Interviewer: A phenylalanine sits on a helix at the site we are considering, on a response regulator transcription factor from Chloroflexota.

The target sequence is: MTRVLIVDDDKGATALIETVIVSAGYEPVVVNESAKAMDVAKRINPDLILLDLMMPQPTGFQLCRMFRATPGFKFVPIIIITALDDTDSKLVAFGAGANDYLTKPFHVSDLMEKMKEFLD

The starting nanobody is: DVQLVESGGGLVQPGGSLRLSCAASGFTSSIDAMSWFRQAPGKEREFIGAIRLDDGKTYYADSEKGRFTISRDNSKNTLYLQMNSLRPEDTAVYYCAALVVRYGGGLRNVKYWGQGTLVTVSS

Predicted structure:
């Protein structure tokens, strides 16, 4: 079964995103503490990572770099989902290894389409 | 509407150089940045770098520092990617993308993609 890791310290956001993942037919794994994200990711071997940027250390920017520096995660798709909407933040996130970017708030259909682009 | 057309791809030997172009049309004033991505066979689309259109600031993927250079010709609305010291692992379809200014009323994360140009690095 296709697994999607969500890393976001906002439990309201992860609850919503979890619902969208389930409705798409994928298995969600939620991490609300950024410090635990790498260990969880190594255990579950996700097919897609949904990652917020604005978290206590490690920040989402730092986590993205950590994933790309980790064997087995160089090519796992990472979609950033965050309230940061400025062009500089988007470009820094892509430089850190993100594959795509979705700004909060988002339409459910937009998240569905982006997940399917990488998983289907 | 925005149209992006990549060119300059082809077959090149390891250690060689290649310059890719992306011609942009249909723009008025809404583009924040232009960028290059690539997709190797069996891999996900990967960011290479970008240039902000208002000030020319460049951003590069951490993994691509030192070999690739992004530049832009404002008068022609053309984005370039200079690739040096090419390796077989650089073999991919290279895509141009445009990030557009958010317009009031909720347009978010709007991007335009070109159709891509194939680069093959092989002896």
């Amino acid at each position: 079964m296709t697994r999607v890791l969500i890393v976001d310290d906002d439990k309201g956001a992860t609850a919503l995103i979890e619902t969208v993942i389930v409705s798409a037919g994928y298995e969600p794994v939620v991490v609300n503490e950024s410090a635990k994200a790498m260990d969880v990711a190594k255990r579950i071997n996700p097919d897609l990572i949904l990652l917020d940027l604005m978290m206590p250390q490690p920040t989402g920017f730092q986590l993205c770099r950590m994933f790309r520096a980790t064997p087995g995660f160089k090519f796992v798709p990472i979609i950033i989902i965050t309230a940061l909407d400025d062009t500089d933040s988007k470009l820094v996130a892509f430089g850190a290894g993100a594959n795509d970017y979705l700004t909060k708030p988002f339409h459910v259909s937009d998240l569905m389409e982006k997940m399917k682009e990488f998983l289907d | 509407d925005v149209q992006l057309v990549e060119s300059g791809g082809g077959l090149v030997q390891p250690g060689g150089s290649l310059r890719l172009s992306c011609a942009a049309s249909g723009f008025t004033s809404s583009i924040d940045a232009m960028s290059w991505f690539r997709q190797a066979p069996g891999k996900e689309r990967e960011f290479i770098g970008a240039i902000r259109l208002d000030d020319g600031k460049t951003y590069y993927a951490d993994s691509e520092k030192g070999r690739f250079t992004i530049s832009r010709d404002n008068s022609k609305n053309t984005l370039y990617l200079q690739m040096n010291s090419l390796r077989p692992e650089d073999t991919a379809v290279y895509y141009c993308a445009a990030l557009v200014v958010r317009y009031g009323g909720g347009l978010r994360n709007v991007k335009y993609w070109g159709q891509g140009t194939l680069v093959t690095v092989s002896s």

Designer: Nothing here is measured; structures and binding outcomes alike are computed. Residues are numbered sequentially along each chain, not by an antibody scheme.

Interviewer: Does mutating the binder's Tyr103 to Ser, in CDR3, raise, lower or preserve binding?

Designer: The starting design has no reliable placement, so the tyrosine's contacts are unknown. The mutation raises predicted binding, and this variant becomes the baseline. Ser103 makes no consistent target contact, so contacts don't explain the gain.

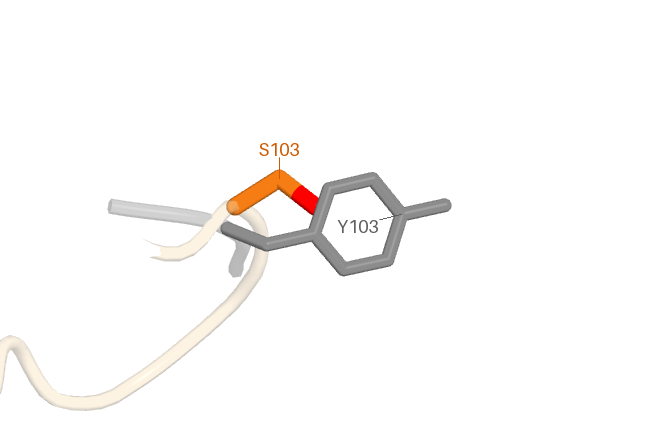
Tyr103 to Ser, old side chain gray and new orange, with no target residue (blue in other close-ups) near enough to draw. Here and below, any dashes link polar atoms that lie close in one sampled model; only those that persist from model to model count as bonds in the text.

Interviewer: Lys111 in CDR3 forms a salt bridge with target Asp100. Would you expect Lys111 to Arg to help engagement?

Designer: No, it should hinder it, so the baseline stays. Arginine rests against target Phe94 without forming the bridge, and binder Phe37 loses its contact with Phe94. Keeping the charge is apparently not enough.

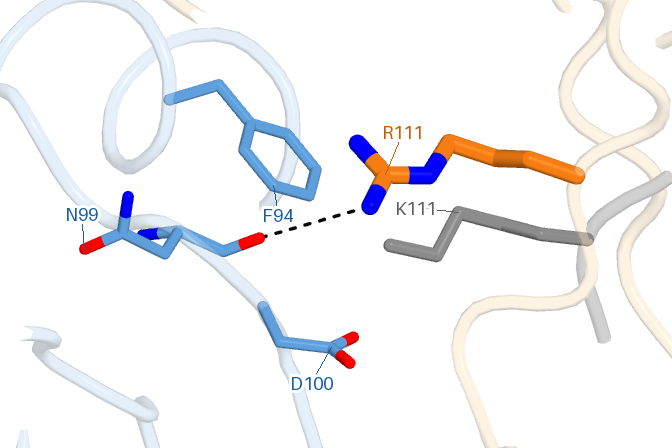
Lys111 to Arg, with target Phe94, Asn99 and Asp100.

Interviewer: Val110 in CDR3 has no consistent target contact. Gain, loss or no change from Val110 to Phe?

Designer: A large predicted gain, which we carry forward. The new ring meets target Phe94, probably reaching nonpolar surface that valine cannot. The pose shifts: binder Phe47 meets target Leu91, and binder Leu107 reaches target Glu113 and Lys114, while the binder's Phe37 contact and Lys111 salt bridge go.

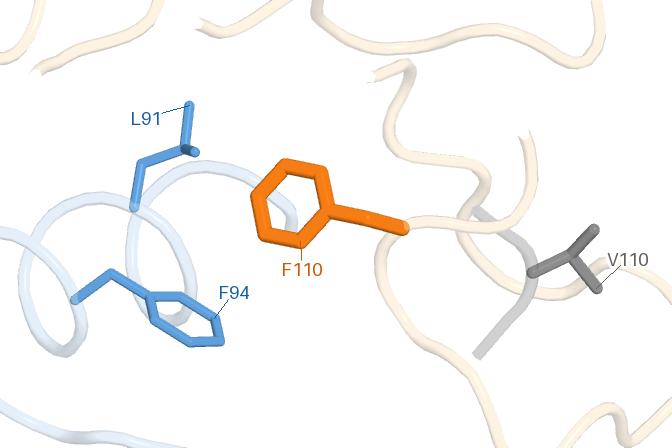
Val110 to Phe, the old binder laid onto the new pose, with target Leu91 and Phe94.

Interviewer: Asp32 in CDR1 lies against target Thr87. Would Asp32 to Ser loosen the hold?

Designer: No, the modelled hold is about the same, and we keep aspartate. Serine touches Thr87 and hydrogen-bonds to it. Lost contacts at binder Val101 and Leu107 may offset that bond.

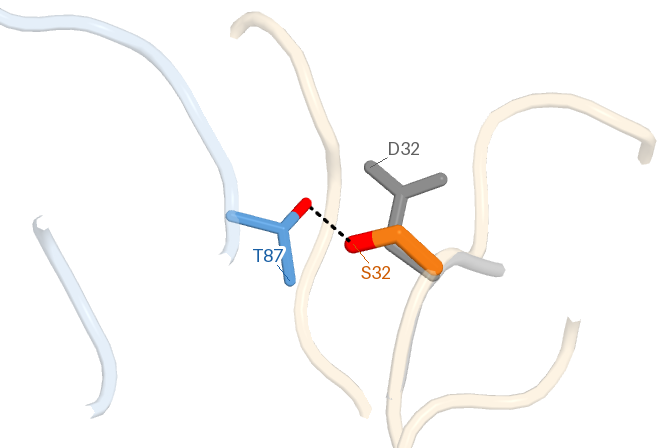
Asp32 to Ser, with target Thr87.

Interviewer: Val101 in CDR3 also touches target Thr87. Does Val101 to Ile raise, lower or preserve binding?

Designer: It lowers predicted binding. Isoleucine has no steady contact, and binder Leu107 loses contacts too. The larger side chain may seat the loop less well.

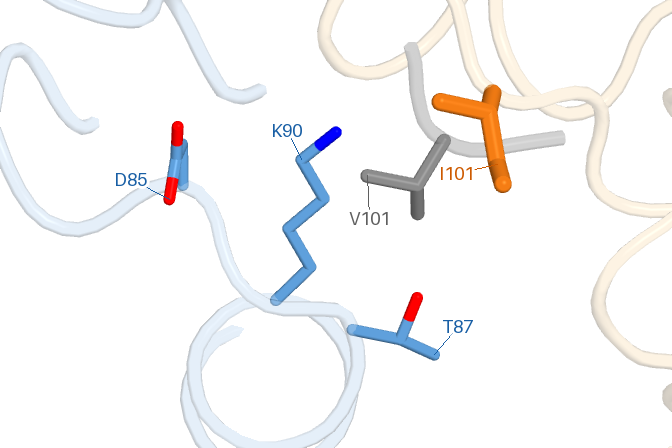
Val101 to Ile, with target Asp85, Thr87 and Lys90.

Interviewer: Would Ala33 to Val, Arg52 to Asn and Leu107 to Asp together help engagement?

Designer: Ala33 in CDR1 grazes target Thr87 and Leu91. Arg52 in CDR2 touches Thr87 and forms a salt bridge with target Asp88. Leu107 in CDR3 lies against target Asp110, Glu113 and Lys114, its backbone hydrogen-bonding to that lysine. The combination should greatly hinder engagement, and the variant cannot be placed reliably. Removing a salt bridge and putting aspartate near acidic residues are plausible causes, but their effects can't be separated.

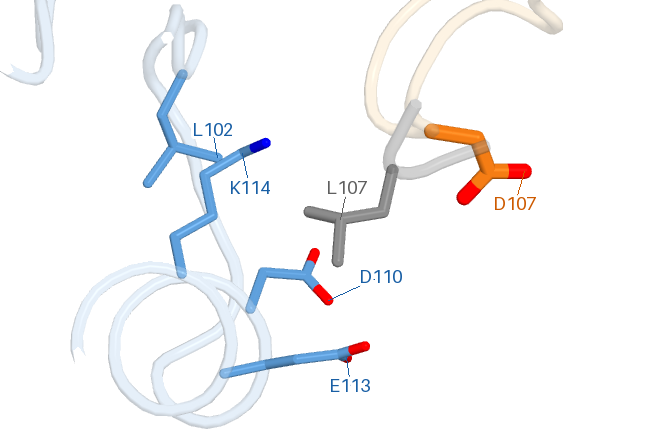
Leu107 to Asp, laid onto the earlier pose, with target Leu102, Asp110, Glu113 and Lys114.

Interviewer: Back to Asp32, against target Thr87. Gain, loss or no change from Asp32 to Leu?

Designer: A predicted loss. Leucine still touches Thr87, but binder Val101 no longer does, which suggests crowding.

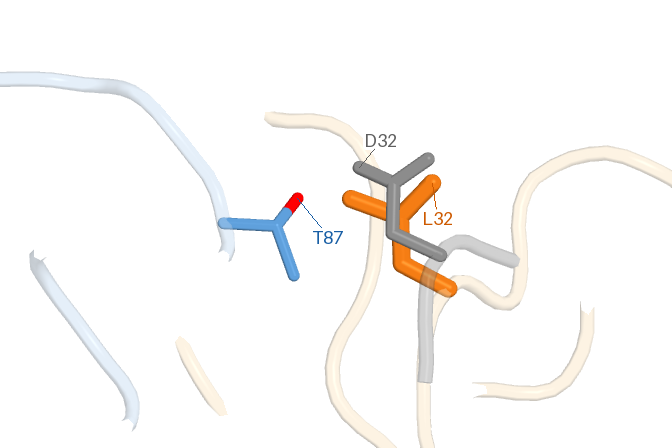
Asp32 to Leu, with target Thr87.

Interviewer: Tyr59 in CDR2 hydrogen-bonds to target Asp88 and lies across Asp88, Leu91 and Val92. Would Tyr59 to Lys loosen the hold?

Designer: Yes, the predicted hold is far looser. Lysine keeps the Leu91 and Val92 contacts but loses Asp88, despite their opposite charges. The rigid tyrosine ring probably places its hydroxyl in a way a flexible chain cannot copy.

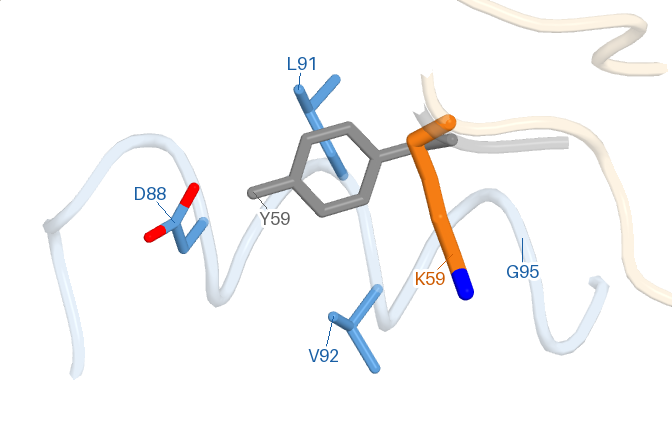
Tyr59 to Lys, with target Asp88, Leu91, Val92 and Gly95.

Interviewer: Does Asp32 to Tyr, again at the contact with target Thr87, raise, lower or preserve binding?

Designer: It lowers computed binding sharply, leaving no dependable pose. With serine tolerated and leucine worse, the likely limit here is size.

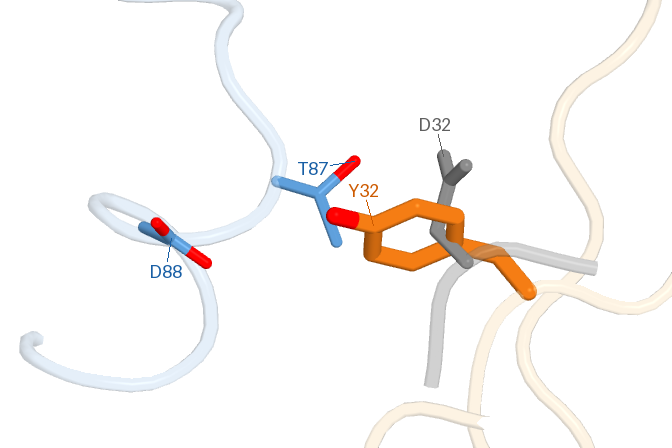
Asp32 to Tyr, with target Thr87 and Asp88.

Interviewer: Would Tyr59 to Met help, replacing the ring over target Asp88, Leu91 and Val92?

Designer: No, it should hinder engagement severely. Methionine keeps the two nonpolar contacts and, like lysine, loses Asp88. Hydrophobic contact alone seems insufficient.

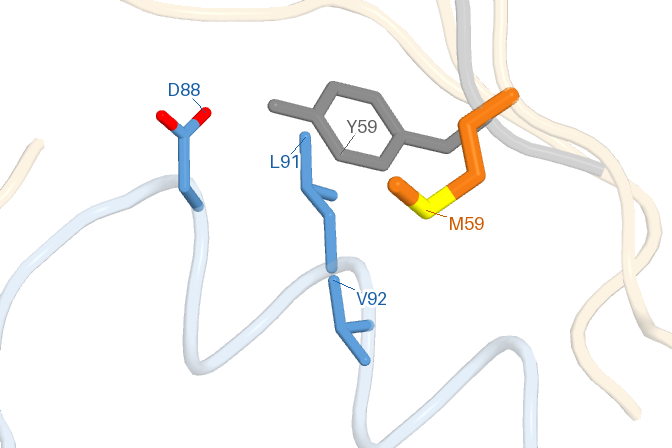
Tyr59 to Met, with target Asp88, Leu91 and Val92.

Interviewer: Leu99 in CDR3 rests on target Thr87 and Leu91. Gain, loss or no change from Leu99 to Thr?

Designer: A large predicted loss. Threonine holds neither contact, probably because it is too short. Binder Gly106 and Leu107 gain backbone hydrogen bonds to target Tyr101 and Asp100 respectively, but binder Arg52 and Val101 both leave Thr87.

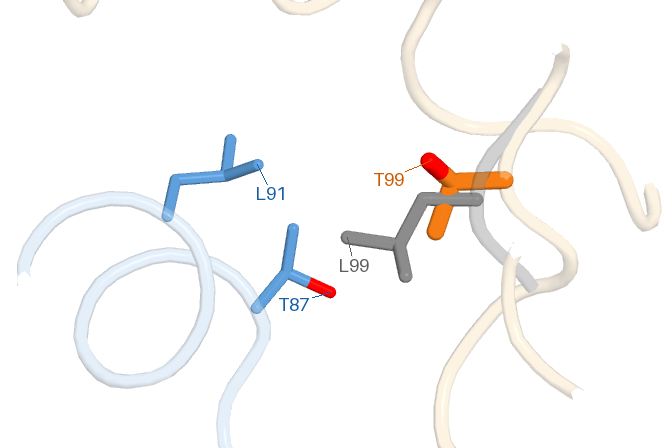
Leu99 to Thr, with target Thr87 and Leu91.

Interviewer: Arg52 touches target Thr87 and pairs with target Asp88. Would Arg52 to Gln alone loosen the hold?

Designer: Yes, the modelled hold loosens greatly. Glutamine still touches Thr87, but the salt bridge is gone and the pose shifts. That points to the charge pair as an anchor, and fits the earlier variant with asparagine here.

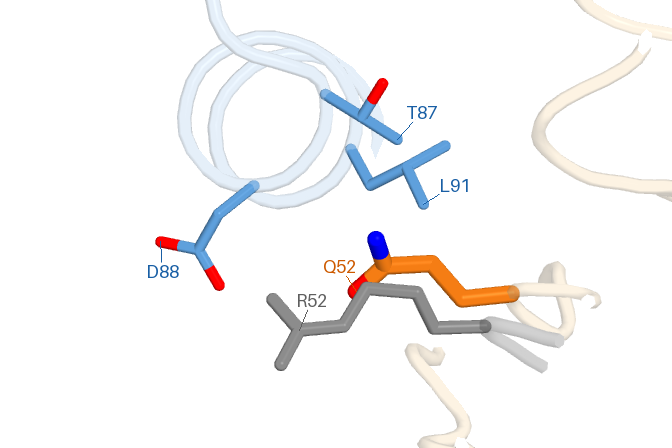
Arg52 to Gln, with target Thr87, Asp88 and Leu91.

Interviewer: Does Leu99 to Lys, where leucine meets target Thr87 and Leu91, raise, lower or preserve binding?

Designer: Predicted binding falls steeply, and no reliable pose emerges. A charge is probably costly against Leu91. Taken with threonine, this suggests the position needs both reach and nonpolar character.

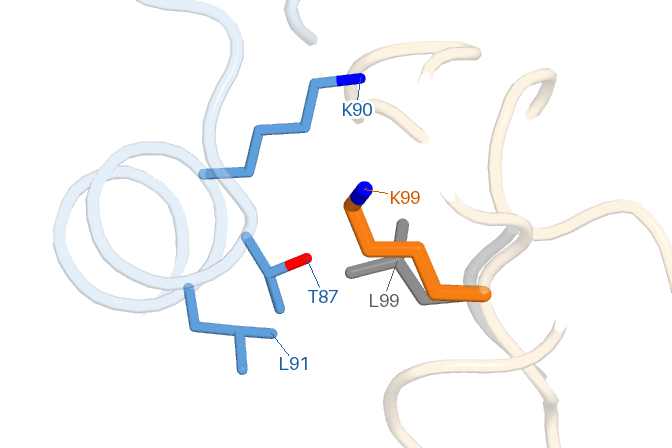
Leu99 to Lys, laid onto the earlier pose, with target Thr87, Lys90 and Leu91.

Interviewer: Would Tyr59 to Arg help at the tyrosine's contact with target Asp88, Leu91 and Val92?

Designer: No, engagement should be far poorer. Arginine also keeps Leu91 and Val92 and misses Asp88, and new contacts elsewhere don't compensate. All three replacements lack tyrosine's ring and its hydrogen bond, so that combination likely matters.

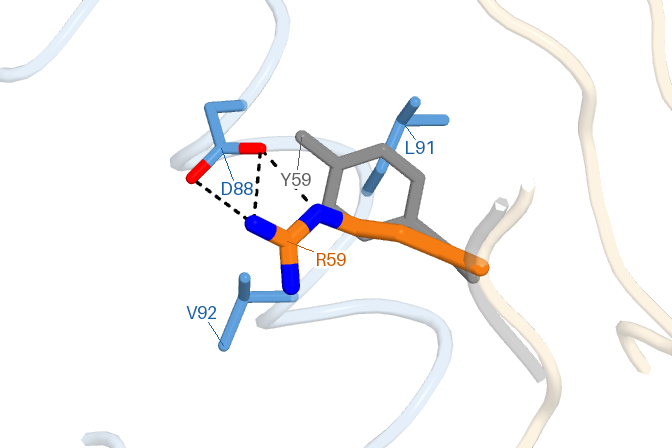
Tyr59 to Arg, with target Asp88, Leu91 and Val92.

Interviewer: Gain, loss or no change from Arg102 to Tyr, Leu107 to Gly and Phe110 to Tyr together, all in CDR3?

Designer: Arg102 has no regular partner, Leu107 lies against target Asp110, Glu113 and Lys114, and Phe110 meets target Phe94. The prediction is a loss. Tyr102 finds no partner either, Gly107 keeps only the backbone bond to Lys114, and Tyr110 still meets Phe94. Lost leucine packing could be responsible, but so could a floppier loop or the added hydroxyl.

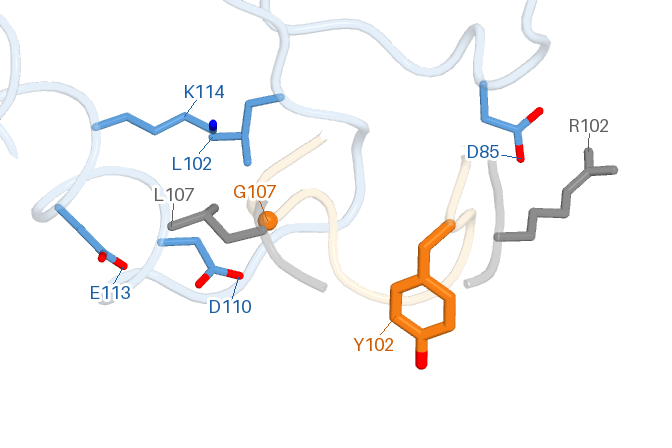
Leu107 to Gly and Arg102 to Tyr, with target Asp85, Asp110, Glu113 and Lys114.

Interviewer: Would Val100 to Pro, Arg108 to Phe and Asn109 to Leu together, also in CDR3, loosen the hold?

Designer: Val100 has no steady contact, and Arg108 only brushes target Glu117. Asn109 hydrogen-bonds to target Lys90, Asp100 and the backbone of Tyr101. The predicted hold tightens, making this the baseline.

Pro100 has no steady contact either, but Phe108 lies against target Phe94 and Asp100. Leu109 meets target Lys90, Phe94 and Tyr101, with a backbone hydrogen bond to Asp100. Binder Phe37 returns to Phe94 and binder Gly106 bonds to target Asp110, while the binder's Leu99 loses its contacts and its Phe47 leaves target Leu91. Fuller burial of Phe94 may explain the gain, though no single mutation can be credited.

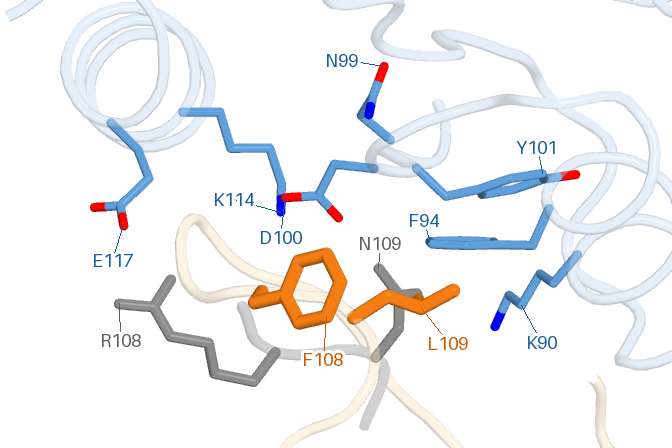
Asn109 to Leu and Arg108 to Phe, with target Lys90, Phe94, Asp100, Tyr101 and Glu117.

Interviewer: Which design is best overall?

Designer: That one, carrying Tyr103 to Ser, Val110 to Phe, Val100 to Pro, Arg108 to Phe and Asn109 to Leu. It is predicted to bind far better than the start, with a confidently modelled interface.

Its sequence is: DVQLVESGGGLVQPGGSLRLSCAASGFTSSIDAMSWFRQAPGKEREFIGAIRLDDGKTYYADSEKGRFTISRDNSKNTLYLQMNSLRPEDTAVYYCAALPVRSGGGLFLFKYWGQGTLVTVSS

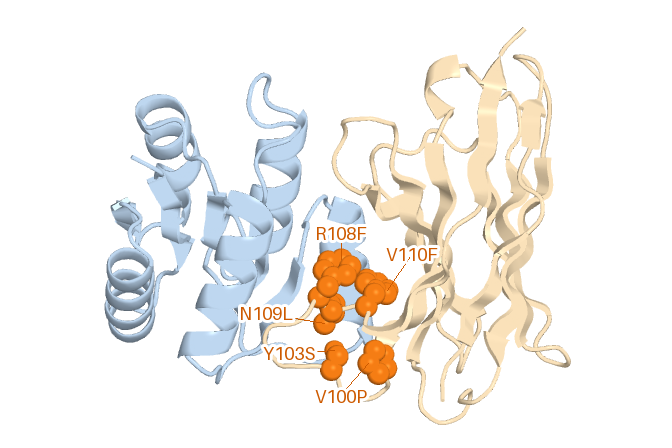
The final complex, target pale blue and binder pale orange, with side chains that differ from the start as orange spheres.

Interviewer: What does this target want from a binder?

Designer: The predictions favor nonpolar side chains around target Phe94. The binder's Phe110 has the clearest support, joined by Phe108, Leu109 and framework Phe37 and Phe47. Nearby, binder Ala33, Ala50, Tyr59 and Phe110 cover target Leu91.

They also favor specific polar partners for target Asp88: the binder's Arg52 for a salt bridge and Tyr59 for a hydrogen bond. Binder Lys57 pairs with Asp88 too, and binder Asp62 with target Arg65, though no variant tests either. The CDR3 backbone adds hydrogen bonds to target Asp110 and Lys114.

On the binder, the predictions favor a small polar residue at 32 and valine over isoleucine at 101. They disfavor bulk at 32, losing the charge at 52, flexible chains at 59, and polar or charged residues at 99, at least while that position touches the target.